# Designing a minibinder for a Rugosimonospora monooxygenase

The target is an antibiotic biosynthesis monooxygenase from Rugosimonospora africana, possibly a single domain of it. Its binding site combines helical surface, strands and an adjoining loop.

Target: MASRTVAAMTSEASGGPIIGITHFTIDPADSAEVKARHAAMVSALRATSPGPREACLGRIDEKTWAVIWRWDSIDHMRMTQETARNNPHVEAAFALTSGITGEALNVMDELPRVSEHE

Starting binder, 69 residues: MISAEEAHARLTEEQKKQFKGFQILFAFGPPSEEQKKELEEWLAQLEPEAAAALKQFFRDNFHVKFGDD

All structures and changes in binding described here are computed, not measured. Each trial alters the working design, the best so far, and is judged against it. Substitutions are always in the binder.

## Helix 2 and the flanking helices

Problem 1. Before Q23I with F62Y goes on the order sheet, is it predicted to hurt binding?

Solution. Yes, predicted binding suffers. Position 23 in helix 2 remains peripheral. In helix 4, F62 lies along target I100, T101 and G102; tyrosine adds a hydrogen bond to the I100 backbone but leaves G102. Binder N61 also loses its backbone bond to target G102, suggesting a disturbed fit along this strand.

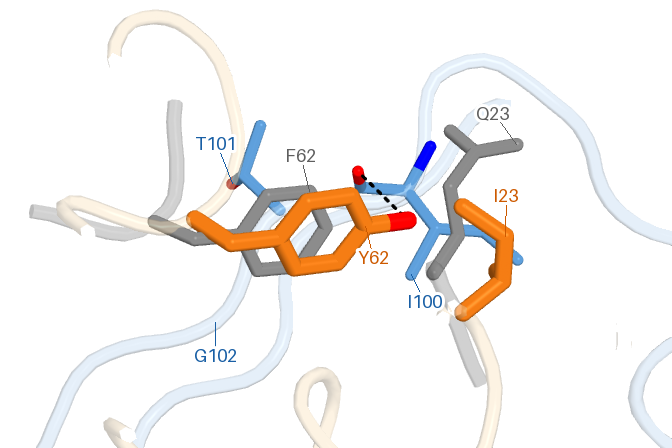
Q23I and F62Y near target I100, T101 and G102, with old side chains gray, new ones orange and target residues blue. Throughout, dashed lines are the polar contacts of just the one model drawn; the text goes by what most predictions agree on, which may be fewer bonds.

Problem 2. Would Q35R make a stronger or weaker candidate?

Solution. Neither; predicted binding seems equivalent. In helix 3, a hydrogen bond to target E82 becomes a salt bridge, but the arginine also approaches positive target R85. Attraction and repulsion may cancel.

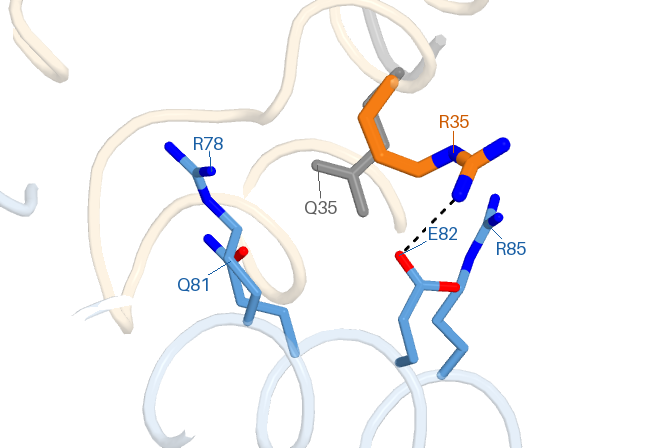
Q35R with target R78, Q81, E82 and R85.

Problem 3. Does K20Q with F28L render the binder less effective?

Solution. Yes, far less effective in the prediction. Both sit in helix 2. Glutamine loses K20's hydrogen bonds to the backbone of target F94 and T97. F28 fills a pocket of target L45, W69, W71, T80, A84, V90 and F94; of these, leucine retains only the tryptophans. Underfilling is plausible, though neither substitution is isolated.

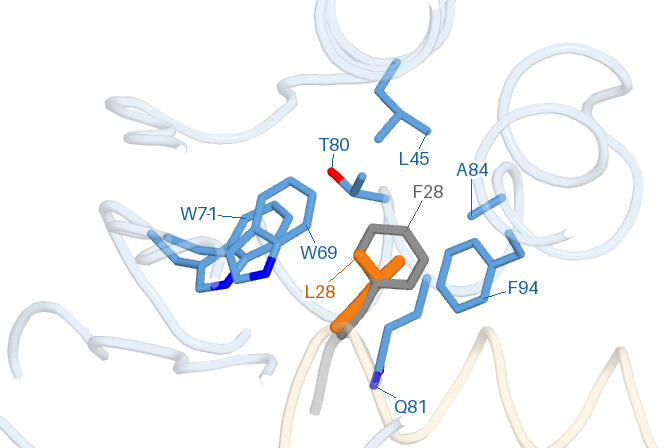
F28L among target L45, W69, W71 and F94.

Problem 4. Could F28Y with E38G weaken the interaction?

Solution. Yes, the predicted interaction is weaker. Tyrosine stays in the pocket and meets target Q81, but loses L45, V90 and F94. Glycine removes helix 3's salt bridge to target R85 and may loosen that helix. This pair alone cannot separate the effects.

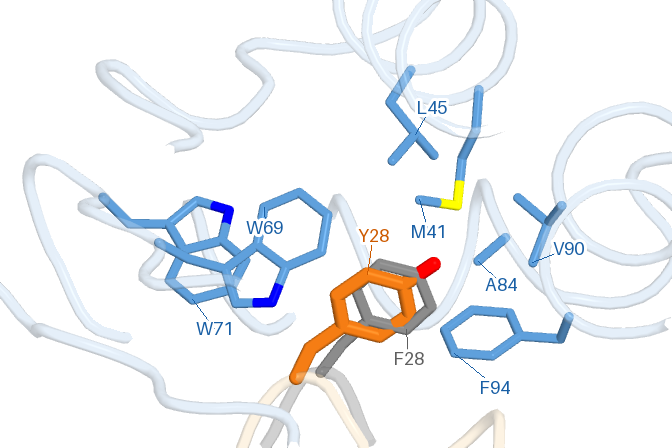
F28Y among target L45, W69, W71, V90 and F94.

Problem 5. Would one anticipate poorer predicted binding from A27V with F28M?

Solution. Yes, weaker binding is predicted. Valine keeps helix 2 against target F94 but loses A27's backbone hydrogen bond to target T22. Flexible methionine reaches only W69 and A84 in the target pocket. Either loss could contribute.

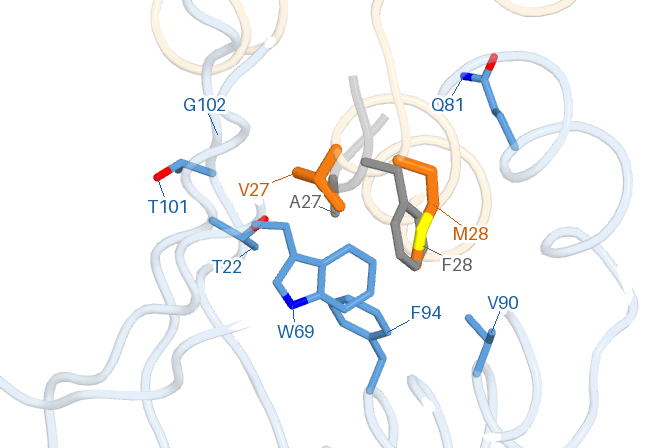
A27V and F28M near target T22, W69 and F94.

Problem 6. What is the binding consequence of K20V with F28L?

Solution. Greatly reduced predicted binding. Valine makes no lasting target contact, and leucine again covers little of the pocket, despite a backbone bond to target W71. Two large losses share F28L, but both also replace K20.

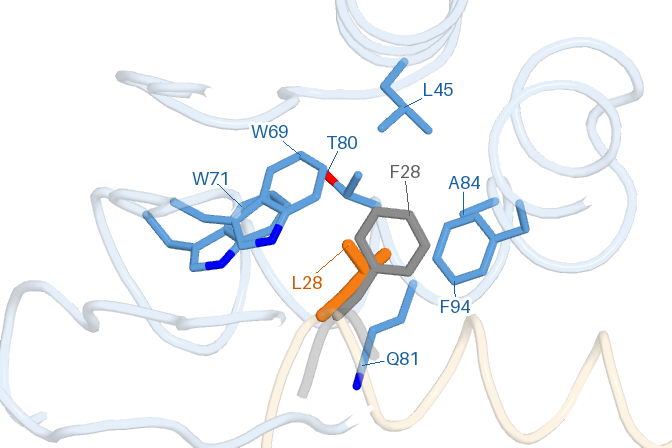
F28L with target W69, W71, Q81 and F94.

## The loops and helix 3

Problem 7. Before ordering G29N with E38I, should we expect it to hurt binding?

Solution. Yes, predicted binding suffers badly. Loop residue G29 bonds through its backbone to target Q81; asparagine also bonds there and touches target M77. Isoleucine forfeits the bridge to target R85, while binder P30 and Q35 lose hydrogen bonds to target R78 and E82. The loop may also need glycine's flexibility.

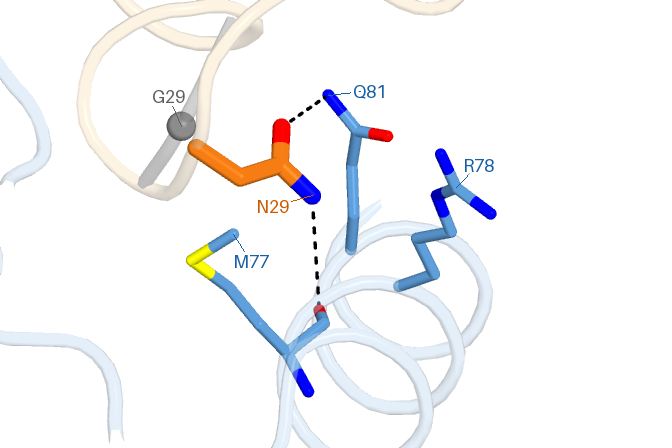
G29N beside target M77, R78 and Q81.

Problem 8. Is Q35N a stronger or weaker candidate?

Solution. Weaker, the prediction suggests. Asparagine loses the hydrogen bond to target E82 and only grazes target Q81. One methylene shorter, it apparently cannot span a gap that glutamine and arginine both cross.

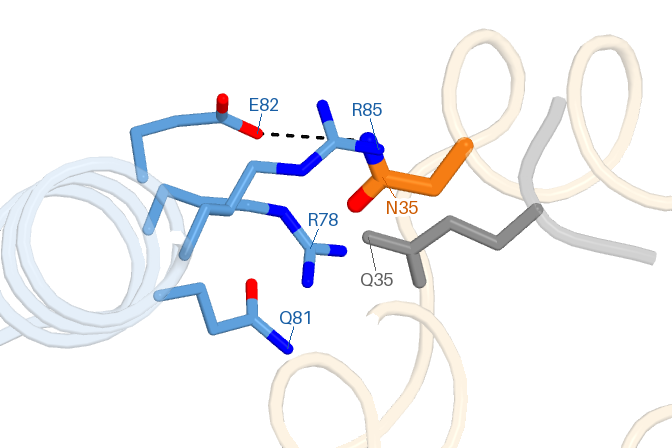
Q35N facing target Q81 and E82.

Problem 9. Does H63E make the binder less effective?

Solution. Yes, it is predicted to be less effective. H63, in the loop after helix 4, rests against target E103. Glutamate replaces that contact with neighbouring negative charges, which probably repel.

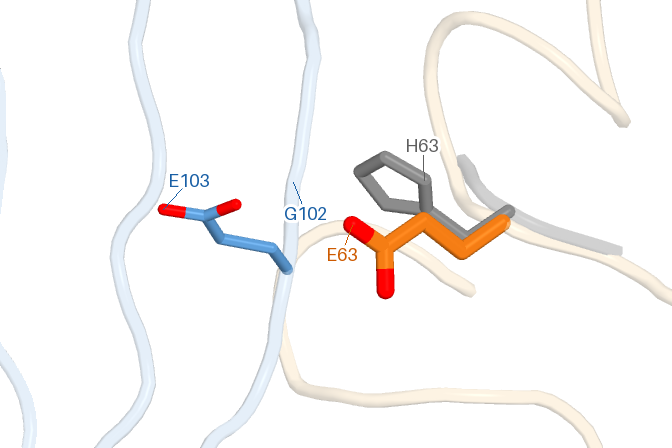
H63E beside target G102 and E103.

## Around target F94 and the strand edge

Problem 10. Could A27V with E38P weaken the interaction?

Solution. Yes, the modelled interaction weakens. Valine again loses the backbone bond to target T22, and binder F28 loses contact with target F94. Proline removes the salt bridge to target R85 and may distort helix 3.

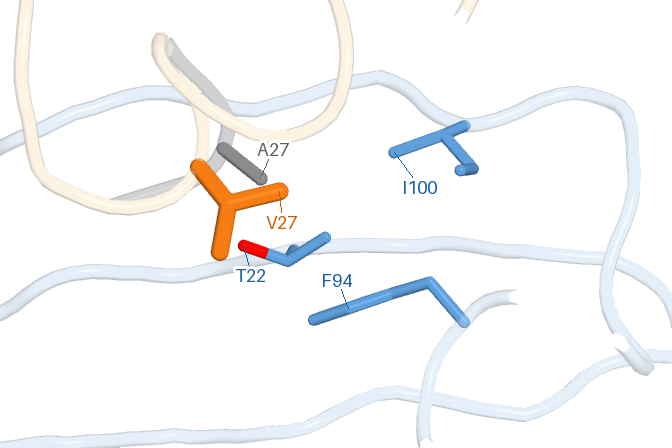
A27V near target T22, F94 and I100.

Problem 11. Would A27I be expected to bind less well than the working design?

Solution. Yes, much weaker binding is predicted. Isoleucine keeps the bond to target T22 and adds contacts with T22 and I100, yet binder I24 and F28 both lose target F94. The branched side chain may wedge helix 2 away, as valine may also do.

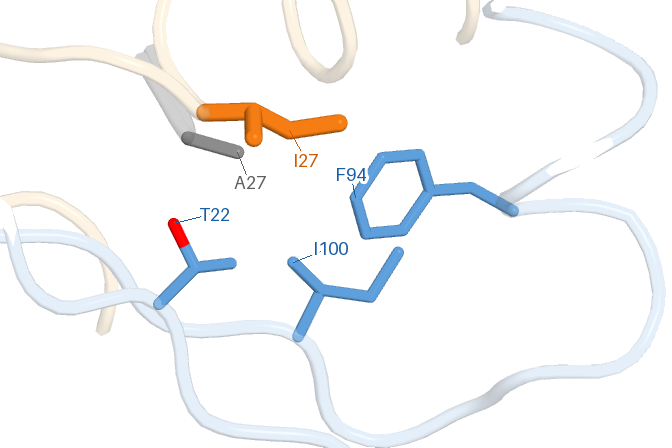
A27I among target T22, F94 and I100.

Problem 12. How do I24L and S32K together affect binding?

Solution. Predicted binding is reduced. In helix 2, leucine adds target V90 and E91 to isoleucine's contact with F94. Loop position 32 still touches target R78. The contacts do not explain the loss, though lysine beside arginine may be unfavourable.

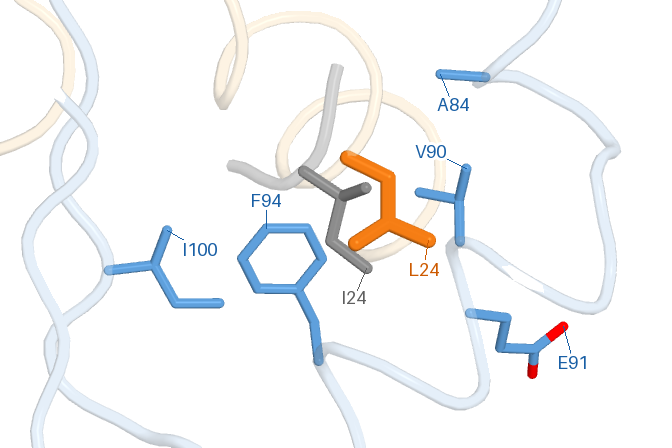
I24L near target V90, E91 and F94.

Problem 13. Before ordering F28Y alone, should we expect it to hurt binding?

Solution. No, it is predicted to be essentially neutral. Tyrosine loses target L45, V90 and F94 but keeps W69, W71, T80 and A84, and binder Q23 gains a bond to the target I100 backbone. A large aromatic ring seems sufficient, which points to E38G in trial 4.

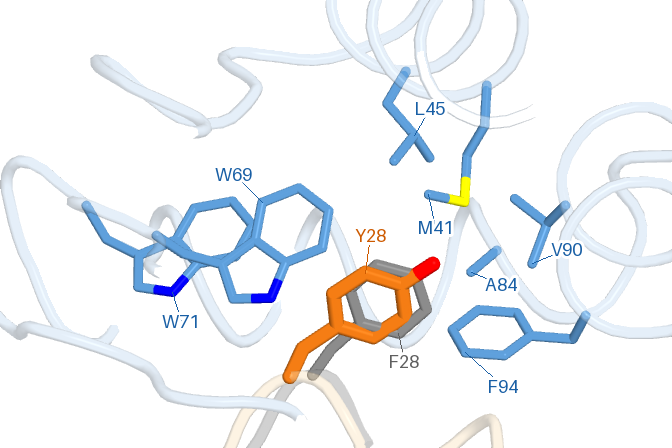
F28Y with target W69, W71, A84 and F94.

Problem 14. Would F26L with F62L be a stronger or weaker candidate?

Solution. Far weaker, by prediction. Position 26 in helix 2 loses its faint contact with target Q81. Leucine at 62 keeps target T101 but loses I100 and G102. Reduced strand coverage or altered packing within the binder could be responsible.

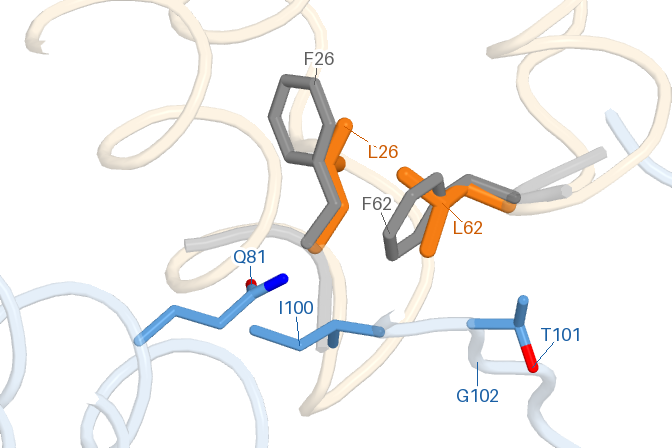
F26L and F62L with target Q81, I100, T101 and G102.

## The pocket and its margins

Problem 15. Does K20F render the binder less effective?

Solution. No, it is predicted to be more effective, and it becomes the working design. Lysine's bonds to the backbone of target F94 and T97 give way to a ring resting against F94. Burying nonpolar surface may be worth more than exposed hydrogen bonds; glutamine and valine here made little or no contact.

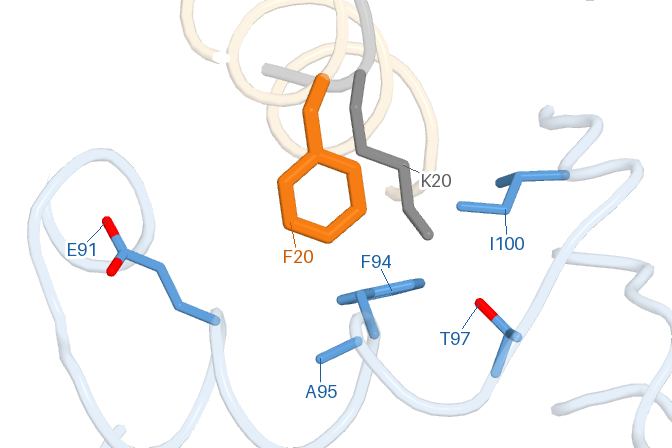
K20F near target E91, F94 and T97.

Problem 16. Could S32D with F57A weaken the interaction?

Solution. Unlikely; it is predicted to strengthen it, and both substitutions join K20F in the working design. Aspartate has less contact with target R78 than serine does, though their opposite charges may attract. Position 57 in helix 4 has no stable target contact either way. Binder Q35 gains a hydrogen bond to target R78, while binder P30 loses one to target Q81. Neither substitution can be credited alone.

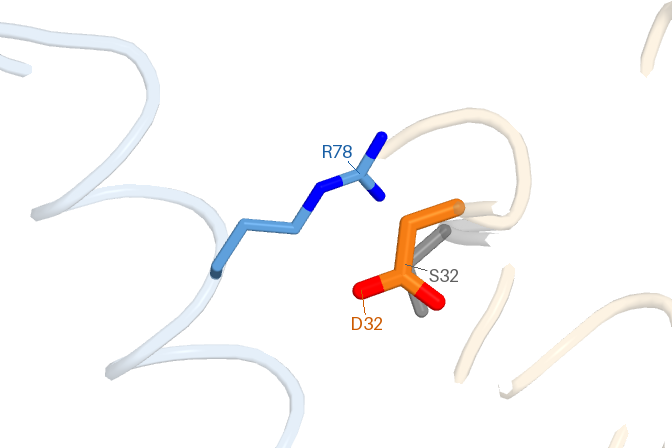
S32D beside target R78.

Problem 17. Would one anticipate poorer predicted binding from F28H?

Solution. Yes, far weaker binding is predicted. Of phenylalanine's partners, histidine retains only target W69 and W71. Its smaller, more polar ring probably suits this hydrophobic pocket poorly.

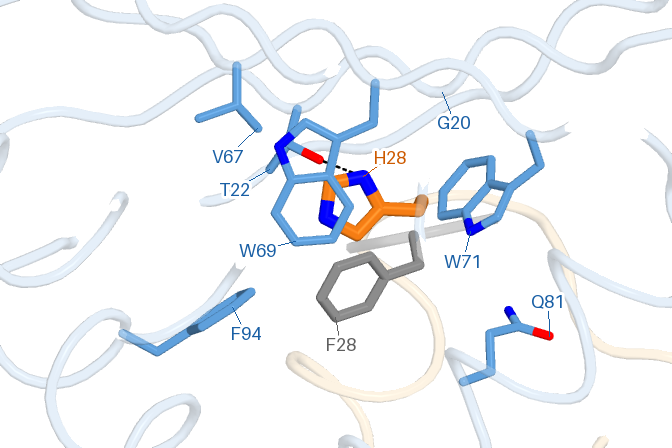
F28H among target W69, W71 and F94.

## What the target wants

The best design carries K20F, S32D and F57A. It is predicted to bind far better than the starting binder, with a confidently modelled interface.

Final binder: MISAEEAHARLTEEQKKQFFGFQILFAFGPPDEEQKKELEEWLAQLEPEAAAALKQAFRDNFHVKFGDD

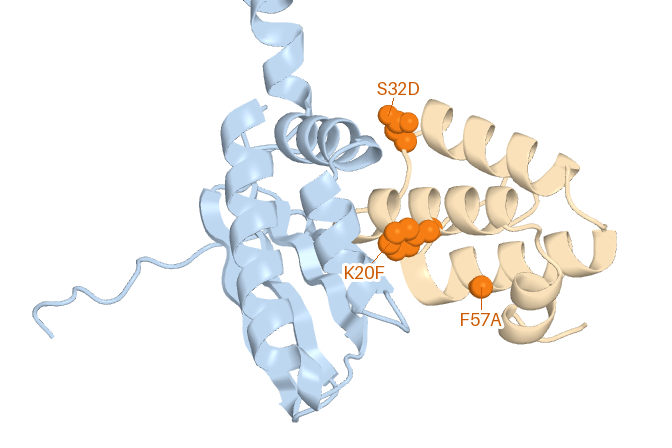
The final complex, with the target pale blue, the binder pale orange and the side chains changed from the start as orange spheres.

The predictions favor a hydrophobic anchor on helix 2: phenylalanine or tyrosine at binder position 28 beside target W69 and W71, phenylalanine at 20 against target F94, and a small alanine at 27. Binder I24 supports this patch, and G29 bonds to target Q81.

Around the anchor, they favor a long polar side chain at binder 35 to reach target E82, and glutamate at 38 opposite target R85. Aspartate at 32 is supported only together with alanine at 57. Along target I100 to E103, they favor keeping binder N61, F62 and H63.

They disfavor smaller side chains at binder 28, branched bulk at 27, a shortened side chain at 35 and negative charge at 63. Every variant replacing binder E38 or F62 also has weaker predicted binding, although each carries a second substitution.